The target is a bacterial plasmid stabilization protein. Its binding site is a mostly helical surface bordered by a strand, mixing hydrophobic side chains with glutamates, and the binder is a 120-residue nanobody.

Target sequence: MNYAFHPEALQEYLDGVSWYAHISPRVAEAFILDAEGAIERILTHPRAWPVLEDDVRRCLLKRFPFAIYYCIEDAAITLYAVMHTSRRPGYWRSRTE

Starting nanobody: EVQLVESGGGLVQPGGSLRLSCAASGFSISLRRMAWFRQAPGKEREFVAESDIGAPTKYGASVVGRFTMSRDDSKNTVYLQMNSLRAEDTAVYYCAAGLPGVDSDEYSYWGQGTLVTVSS

Backbone model:
């Protein structure tokens, strides 16, 4: 199963990497690996998490305070947000159209 | 555990072509900035090409128009297609992986390199 970032979700991922890189490259590497693991879990078991709204589902990272919001569209996954868990959901709704 | 392994180097005549591969293990290239560098005997390491997420591929001035970098995320592999090879392209070619989206010349992982020799 393939996946793609919505452009704004990609920017959120890159912002996260940049934020942790300012702490250290090692912390940024750990963040990348955690995001990688979350995406792998989504691709392996795309329906394991409940639908929250408008077919959007959420997978939490294991070590960092982030969640990946995604939809299943035909045979592919679209990642709509890479959201810090201190933010309230909803700002990404326009991304799903 | 993390590895980058280059292959495809060898002896080629001027004007010839080679395709280099760099297979990654222990991480996914799809979430990272990937690059090719080369080092000729007695010279400093030289930037060849870079592929970053969401950005166009960048090339060094000495190779632009002749070399093409690509990715195959399903095989976790990057490629360097080298056409119109010249004697000055003789070098050990290295694959590298770094943090995506960061304006940095630093790379976290490097391969051991593959030798390309352009000689008649």
């Amino acid at each position: 199963m393939n996946y793609a970032f919505h452009p704004e979700a990609l920017q959120e991922y890159l912002d996260g990497v940049s934020w942790y890189a300012h702490i250290s490259p090692r912390v940024a590497e750990a963040f990348i690996l955690d995001a990688e693991g979350a995406i792998e879990r989504i691709l392996t078991h795309p329906r394991a998490w409940p639908v929250l709204e408008d077919d959007v589902r959420r997978c939490l990272l294991k070590r960092f305070p982030f969640a990946i919001y995604y939809c299943i569209e035909d045979a592919a996954i679209t990642l709509y947000a890479v959201m810090h868990t201190s933010r309230r959901p909803g700002y990404w709704r326009s991304r799903t159209e | 555990e993390v590895q980058l392994v280059e292959s495809g180097g060898g002896l080629v005549q001027p004007g010839g072509s080679l395709r280099l591969s760099c297979a990654a293990s222990g991480f996914s290239i799809s979430l990272r900035r990937m690059a090719w560098f080369r080092q000729a005997p007695g010279k400093e390491r030289e930037f060849v090409a870079e592929s970053d997420i969401g950005a166009p591929t960048k090339y060094g001035a000495s190779v632009v128009g002749r070399f093409t970098m690509s990715r195959d995320d399903s095989k976790n592999t990057v490629y360097l297609q080298m056409n119109s090879l010249r004697a000055e392209d003789t070098a050990v070619y290295y694959c590298a992986a770094g943090l995506p989206g960061v304006d940095s010349d630093e790379y976290s992982y490097w391969g051991q390199g593959t030798l390309v020799t352009v000689s008649s």

All structures and binding effects here are computed, not measured. Residues are numbered sequentially along each chain, rather than by an antibody scheme, and every mutation is in the nanobody.

## Round 1: L31N

Problem: L31, in the CDR1 loop, nestles against target F5, Y13, E36 and I39, and its backbone hydrogen-bonds to Y13. Before L31N goes on an order sheet, does it hurt binding?

Solution: Yes, predicted binding suffers badly, and no reliable pose emerges. Polar asparagine is probably a poor match for this largely hydrophobic patch. The starting design remains the running best.

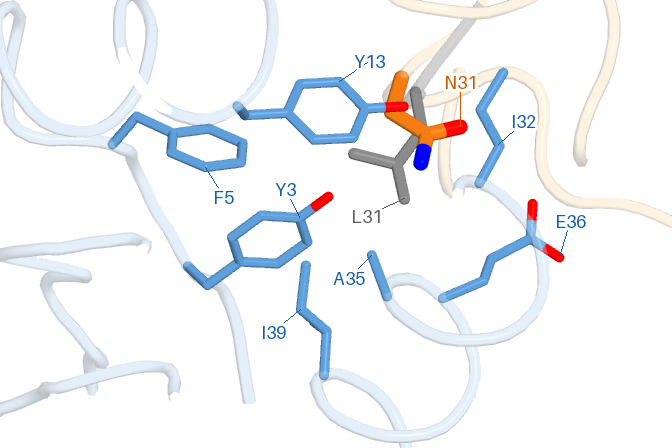
L31N overlaid on the earlier pose near target F5, Y13 and I39, with the old side chain gray, the new one orange and target residues blue. Only one of the repeated predictions is pictured each time, with dashes for its possible hydrogen bonds; the description keeps to bonds found in a majority of the models.

## Round 2: P100V

Problem: P100 in CDR3 rests against target Y13, L14 and V17. Does P100V compromise binding?

Solution: Yes, predicted binding is severely compromised. The nanobody's placement becomes uncertain. Valine is also hydrophobic, so proline's ring shape or its restraint on the loop may be what matters. P100 stays.

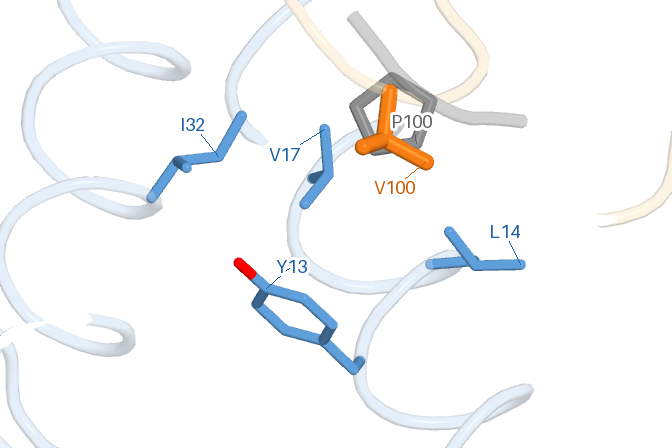
P100V beside target Y13, L14, V17 and I32.

## Round 3: S28H+S30A

Problem: In CDR1, S28 touches target E36 and hydrogen-bonds to it through the backbone, while S30 hydrogen-bonds to target Y3. What is S28H+S30A likely to do to binding?

Solution: The prediction is a large gain. H28 keeps the backbone bond and reaches target Y3 and E40, packing and hydrogen-bonding with both, while A30 only grazes Y3. Histidine's reach may help, but this round cannot separate the mutations. Both enter the running best.

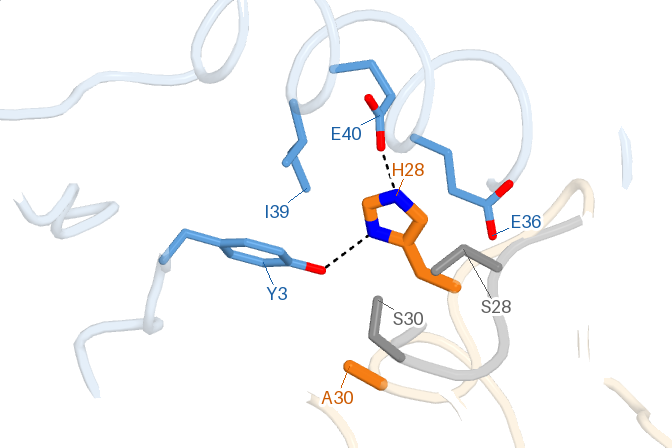
S28H+S30A beside target Y3, E36 and E40.

## Round 4: H28Y+P100N

Problem: H28 engages target Y3, E36 and E40, and P100 lies on target Y13, L14 and V17. Does H28Y+P100N improve binding, or is it a liability?

Solution: It is a major predicted liability, with no dependable pose. Given round 2, losing proline could be enough, leaving tyrosine's effect unknown. Neither is kept.

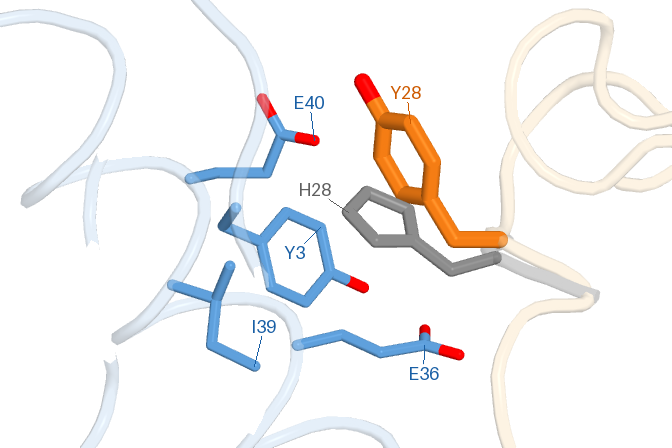
H28Y overlaid on the earlier pose near target Y3, E36 and E40.

## Round 5: S108F

Problem: S108 in CDR3 hardly reaches target E29. Before we order S108F, does it hurt binding?

Solution: No, it is actually predicted to help. F108 lies against target P25, R26 and E29, probably covering the proline ring and the nonpolar stems of the charged side chains. It joins the running best.

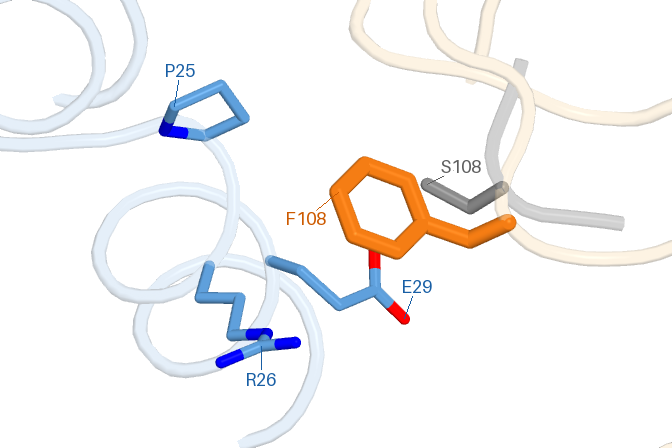
S108F beside target P25, R26 and E29.

## Round 6: A30R

Problem: A30 only brushes target Y3. Does A30R compromise binding?

Solution: No, predicted binding is intact, at about the same level. R30 leans on Y3 and hydrogen-bonds to its backbone, but the cost of immobilizing a long, well-hydrated side chain may cancel the benefit. A30 stays.

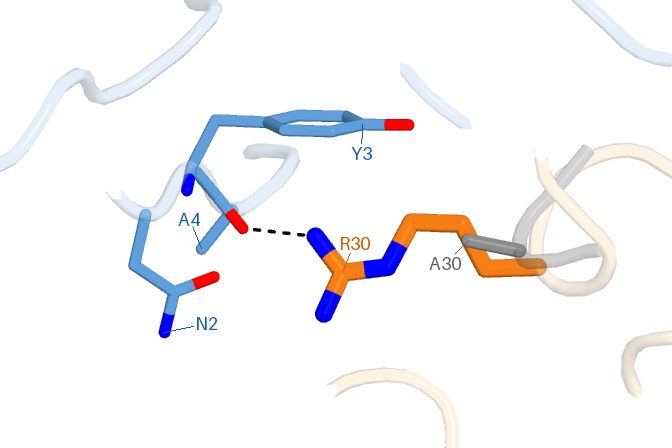
A30R beside target N2, Y3 and A4.

## Round 7: F108Y

Problem: F108 covers target P25, R26 and E29. What is F108Y likely to do to binding?

Solution: It is expected to diminish it sharply. Y108 makes just glancing contact with P25. The added hydroxyl may not fit where phenylalanine sits, displacing the whole ring. F108 stays.

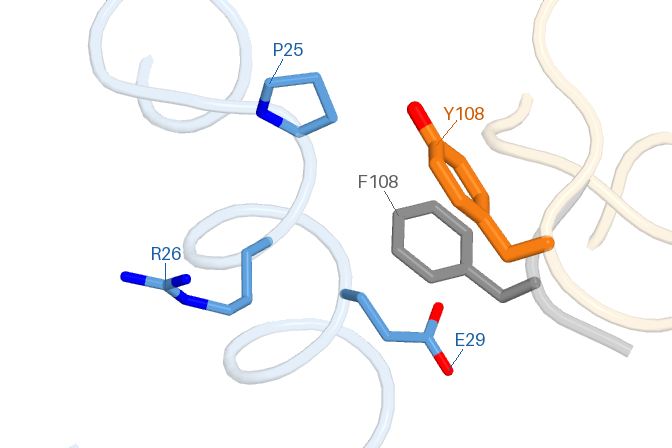
F108Y beside target P25, R26 and E29.

## Round 8: A30S

Problem: A30 sits at the edge of target Y3. Does restoring serine with A30S improve binding, or is it a liability?

Solution: It is a predicted liability. S30 regains its hydrogen bond to Y3, but nanobody H28 loses its own, suggesting competition for that partner. Nanobody R32 also leaves target I32, although V102 picks up target A21. Alanine is retained.

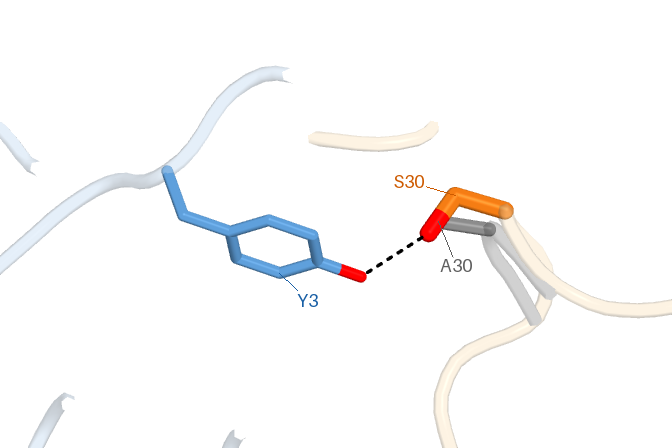
A30S beside target Y3.

## Round 9: H28T+A30R

Problem: H28's side chain hydrogen-bonds to target Y3 and E40, while A30 skims Y3. Would ordering H28T+A30R cost us any binding?

Solution: Yes, modelled binding suffers. T28 engages only target E36, R30 contacts Y3, and nanobody L99 loses touch with target E29. Since A30R alone is neutral, the likely cause is threonine's shorter reach. The pair is dropped.

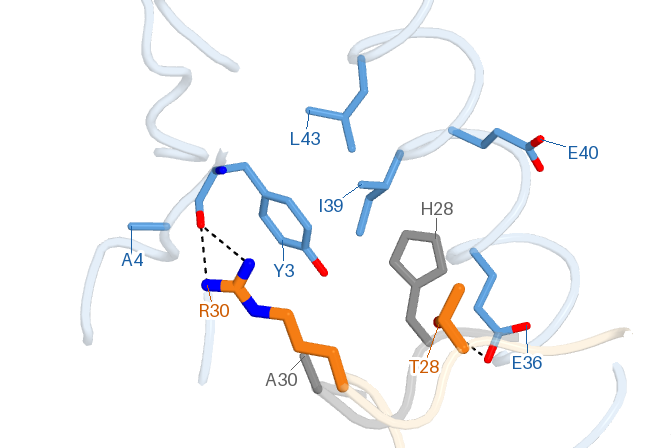
H28T+A30R beside target Y3, E36 and E40.

## Round 10: Y109F

Problem: Y109 in CDR3 presses against target E29 and hydrogen-bonds to it. Does Y109F compromise binding?

Solution: No, computed binding is about the same. F109 loses the hydrogen bond and scarcely meets E29, suggesting that the hydroxyl is dispensable. With nothing gained, Y109 stays.

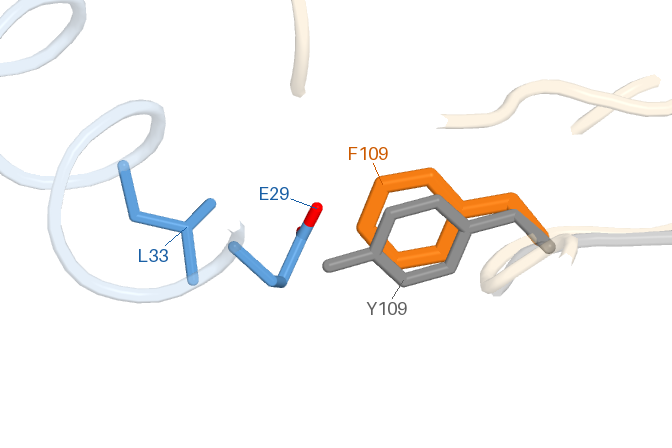
Y109F beside target E29 and L33.

## Round 11: Y109K

Problem: Y109 offers acidic target E29 an uncharged ring and a hydroxyl. What is the positively charged Y109K likely to do to binding?

Solution: It is predicted to diminish it, even though K109 forms a salt bridge with E29. Phenylalanine is tolerated here, so an aromatic ring may offer support that a flexible, charged chain cannot. Lysine is not kept.

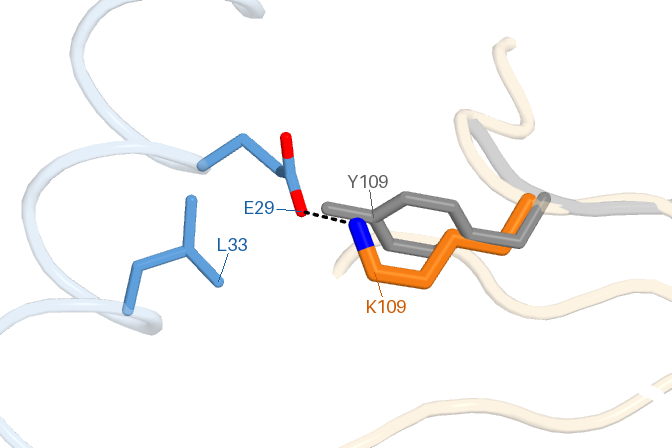
Y109K beside target E29 and L33.

## Round 12: E106A+Y109N

Problem: In CDR3, E106 touches target P25 and Y109 bonds with target E29. Does E106A+Y109N improve binding, or is it a liability?

Solution: It is a liability in the prediction. A106 still touches P25 and nanobody V102 gains target A21, but N109 hardly meets E29, and nanobody R32 loses its salt bridge to that glutamate. Losing the ring is a plausible cause, though neither mutation is tested alone. Both are dropped.

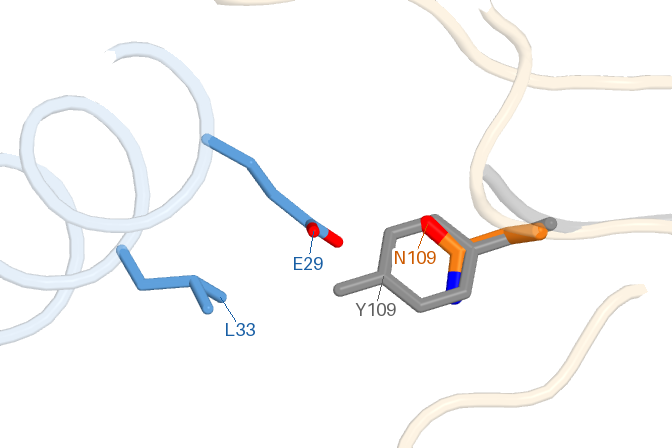
Y109N beside target E29 and L33.

## Round 13: F27L

Problem: F27 in CDR1 makes only marginal contact with target E36. Before F27L goes on the order sheet, does it hurt binding?

Solution: No, predicted binding actually improves. L27 is just as peripheral, so its own contacts do not explain the gain. Nanobody L31 now also reaches target Y3, perhaps because the loop settles differently. F27L joins the running best.

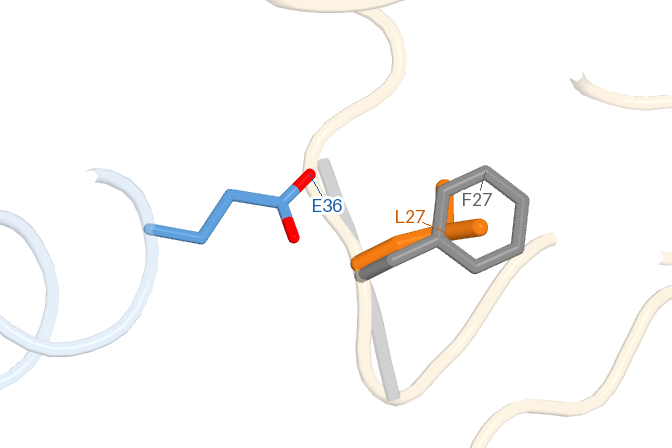
F27L beside target E36.

## Round 14: L31M

Problem: L31 now fits among target Y3, F5, Y13, E36 and I39. Does L31M compromise binding?

Solution: No, modelled binding holds roughly steady. M31 trades target Y3 for A35 and keeps the other contacts, including the backbone bond to Y13. Unlike asparagine, methionine seems to supply the hydrophobic bulk this patch needs. L31 stays.

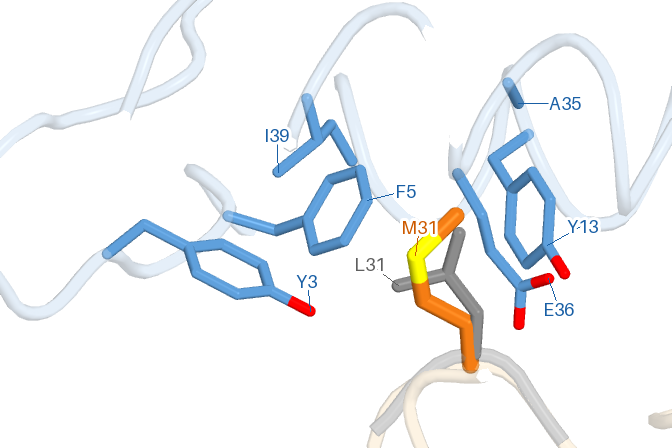
L31M among target Y3, F5, Y13, A35 and I39.

## Round 15: L99E+F108W

Problem: In CDR3, L99 lies against target P25, A28 and E29, and F108 against target P25, R26 and E29. What is L99E+F108W likely to do to binding?

Solution: It is expected to weaken it greatly, and no convincing pose is found. Glutamate may be repelled by E29, tryptophan may be too bulky, or both. Neither carries forward.

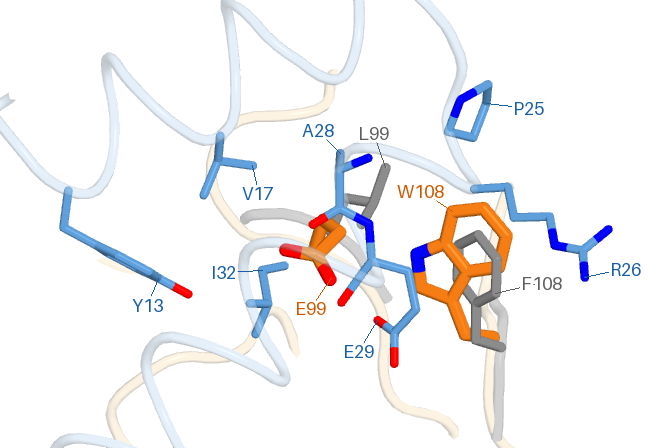
L99E+F108W overlaid on the earlier pose near target P25, R26, A28 and E29.

## Round 16: L31R+R32E

Problem: L31 occupies the patch around target F5 and Y13, while its neighbor R32 rests on target I32 and forms salt bridges with E29 and E36. Does L31R+R32E improve binding, or is it a liability?

Solution: It is a severe predicted liability, leaving the pose unresolved. Arginine would bury a charge among hydrophobic groups, and glutamate would face acidic residues. Either could explain the loss, and both are discarded.

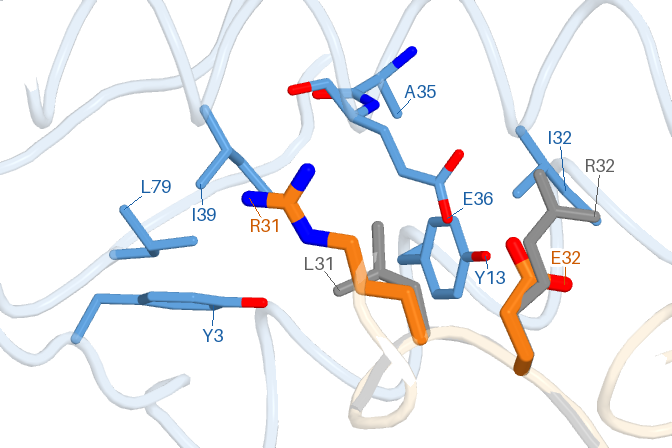
L31R+R32E overlaid on the earlier pose near target Y13, I32, E36 and I39.

## Round 17: V102P

Problem: V102 in CDR3 touches target V17, S18 and A21. If we order V102P, should we expect binding to suffer?

Solution: No, the prediction is essentially neutral. P102 has no lasting contact, and nanobody P100 loses target I32. However, nanobody D103 now touches and hydrogen-bonds to target S18, and S104 meets target P25, which may compensate. V102 stays.

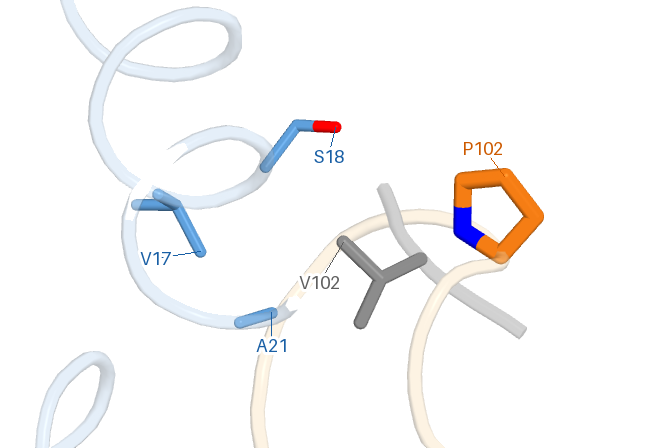
V102P beside target V17, S18 and A21.

## Round 18: H28S+A30G

Problem: H28 spans target Y3, E36 and E40, while A30 grazes Y3. Does H28S+A30G compromise binding?

Solution: Yes, predicted binding is compromised. S28 keeps only E36, G30 makes no consistent contact, and nanobody L31 loses Y3. As in round 9, a short side chain at position 28 probably costs reach, though glycine might also loosen the loop. Neither is kept.

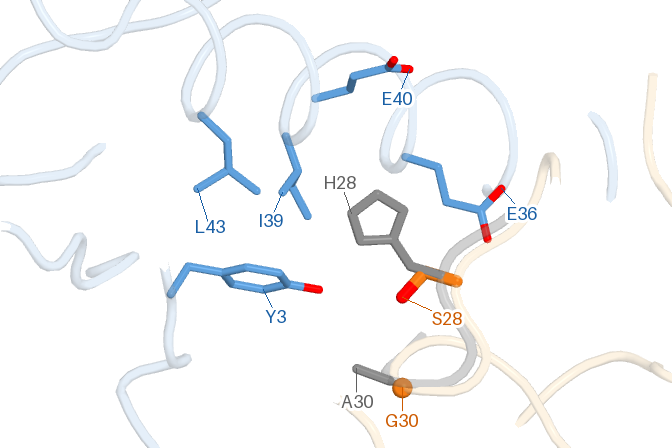
H28S+A30G beside target Y3, E36 and E40.

## Round 19: R32K

Problem: R32 bridges target E29 and E36 while lying over I32. What is the charge-preserving R32K likely to do to binding?

Solution: It is predicted to diminish it greatly. K32 keeps I32 and E36 but loses the E29 salt bridge. Nanobody L31 also loses target Y3, and F108 loses target R26. Arginine's broad guanidinium group probably links the glutamates in a way lysine cannot. R32 stays.

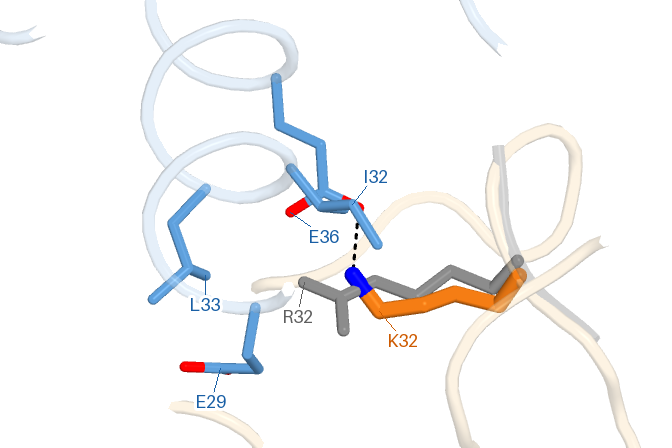
R32K beside target E29, I32 and E36.

## What this target wants

The best design overall carries F27L+S28H+S30A+S108F. It is predicted to bind far better than the start, and its interface is modelled with confidence.

Final nanobody: EVQLVESGGGLVQPGGSLRLSCAASGLHIALRRMAWFRQAPGKEREFVAESDIGAPTKYGASVVGRFTMSRDDSKNTVYLQMNSLRAEDTAVYYCAAGLPGVDSDEYFYWGQGTLVTVSS

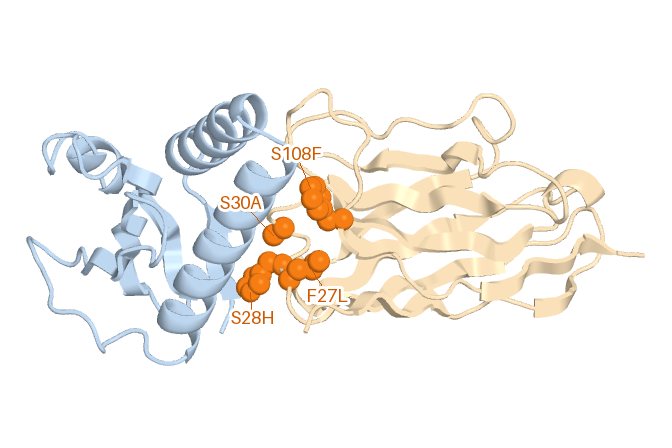
The whole final complex, with the target pale blue, the nanobody pale orange and side chains that differ from the start as orange spheres.

In CDR1, the predictions favor leucine or methionine at position 31, against target F5, Y13 and I39, and arginine at 32, between target E29 and E36. They also favor histidine at 28, reaching target Y3 and E40. Alanine or arginine suits position 30, and leucine beats phenylalanine at 27, apparently indirectly.

In CDR3, they favor proline at 100 against the helix bearing target Y13 and V17, phenylalanine at 108 over target P25, R26 and E29, and an aromatic ring at 109. Position 102 accepts valine or proline. Nanobody L99 and, in CDR2, I53 add hydrophobic contact, though neither is tested alone.

The predictions argue against polar side chains at 31, serine at 30, and even the conservative-looking R32K, P100V and F108Y. They also caution against chasing an extra hydrogen bond or salt bridge at the expense of a side chain that already fits.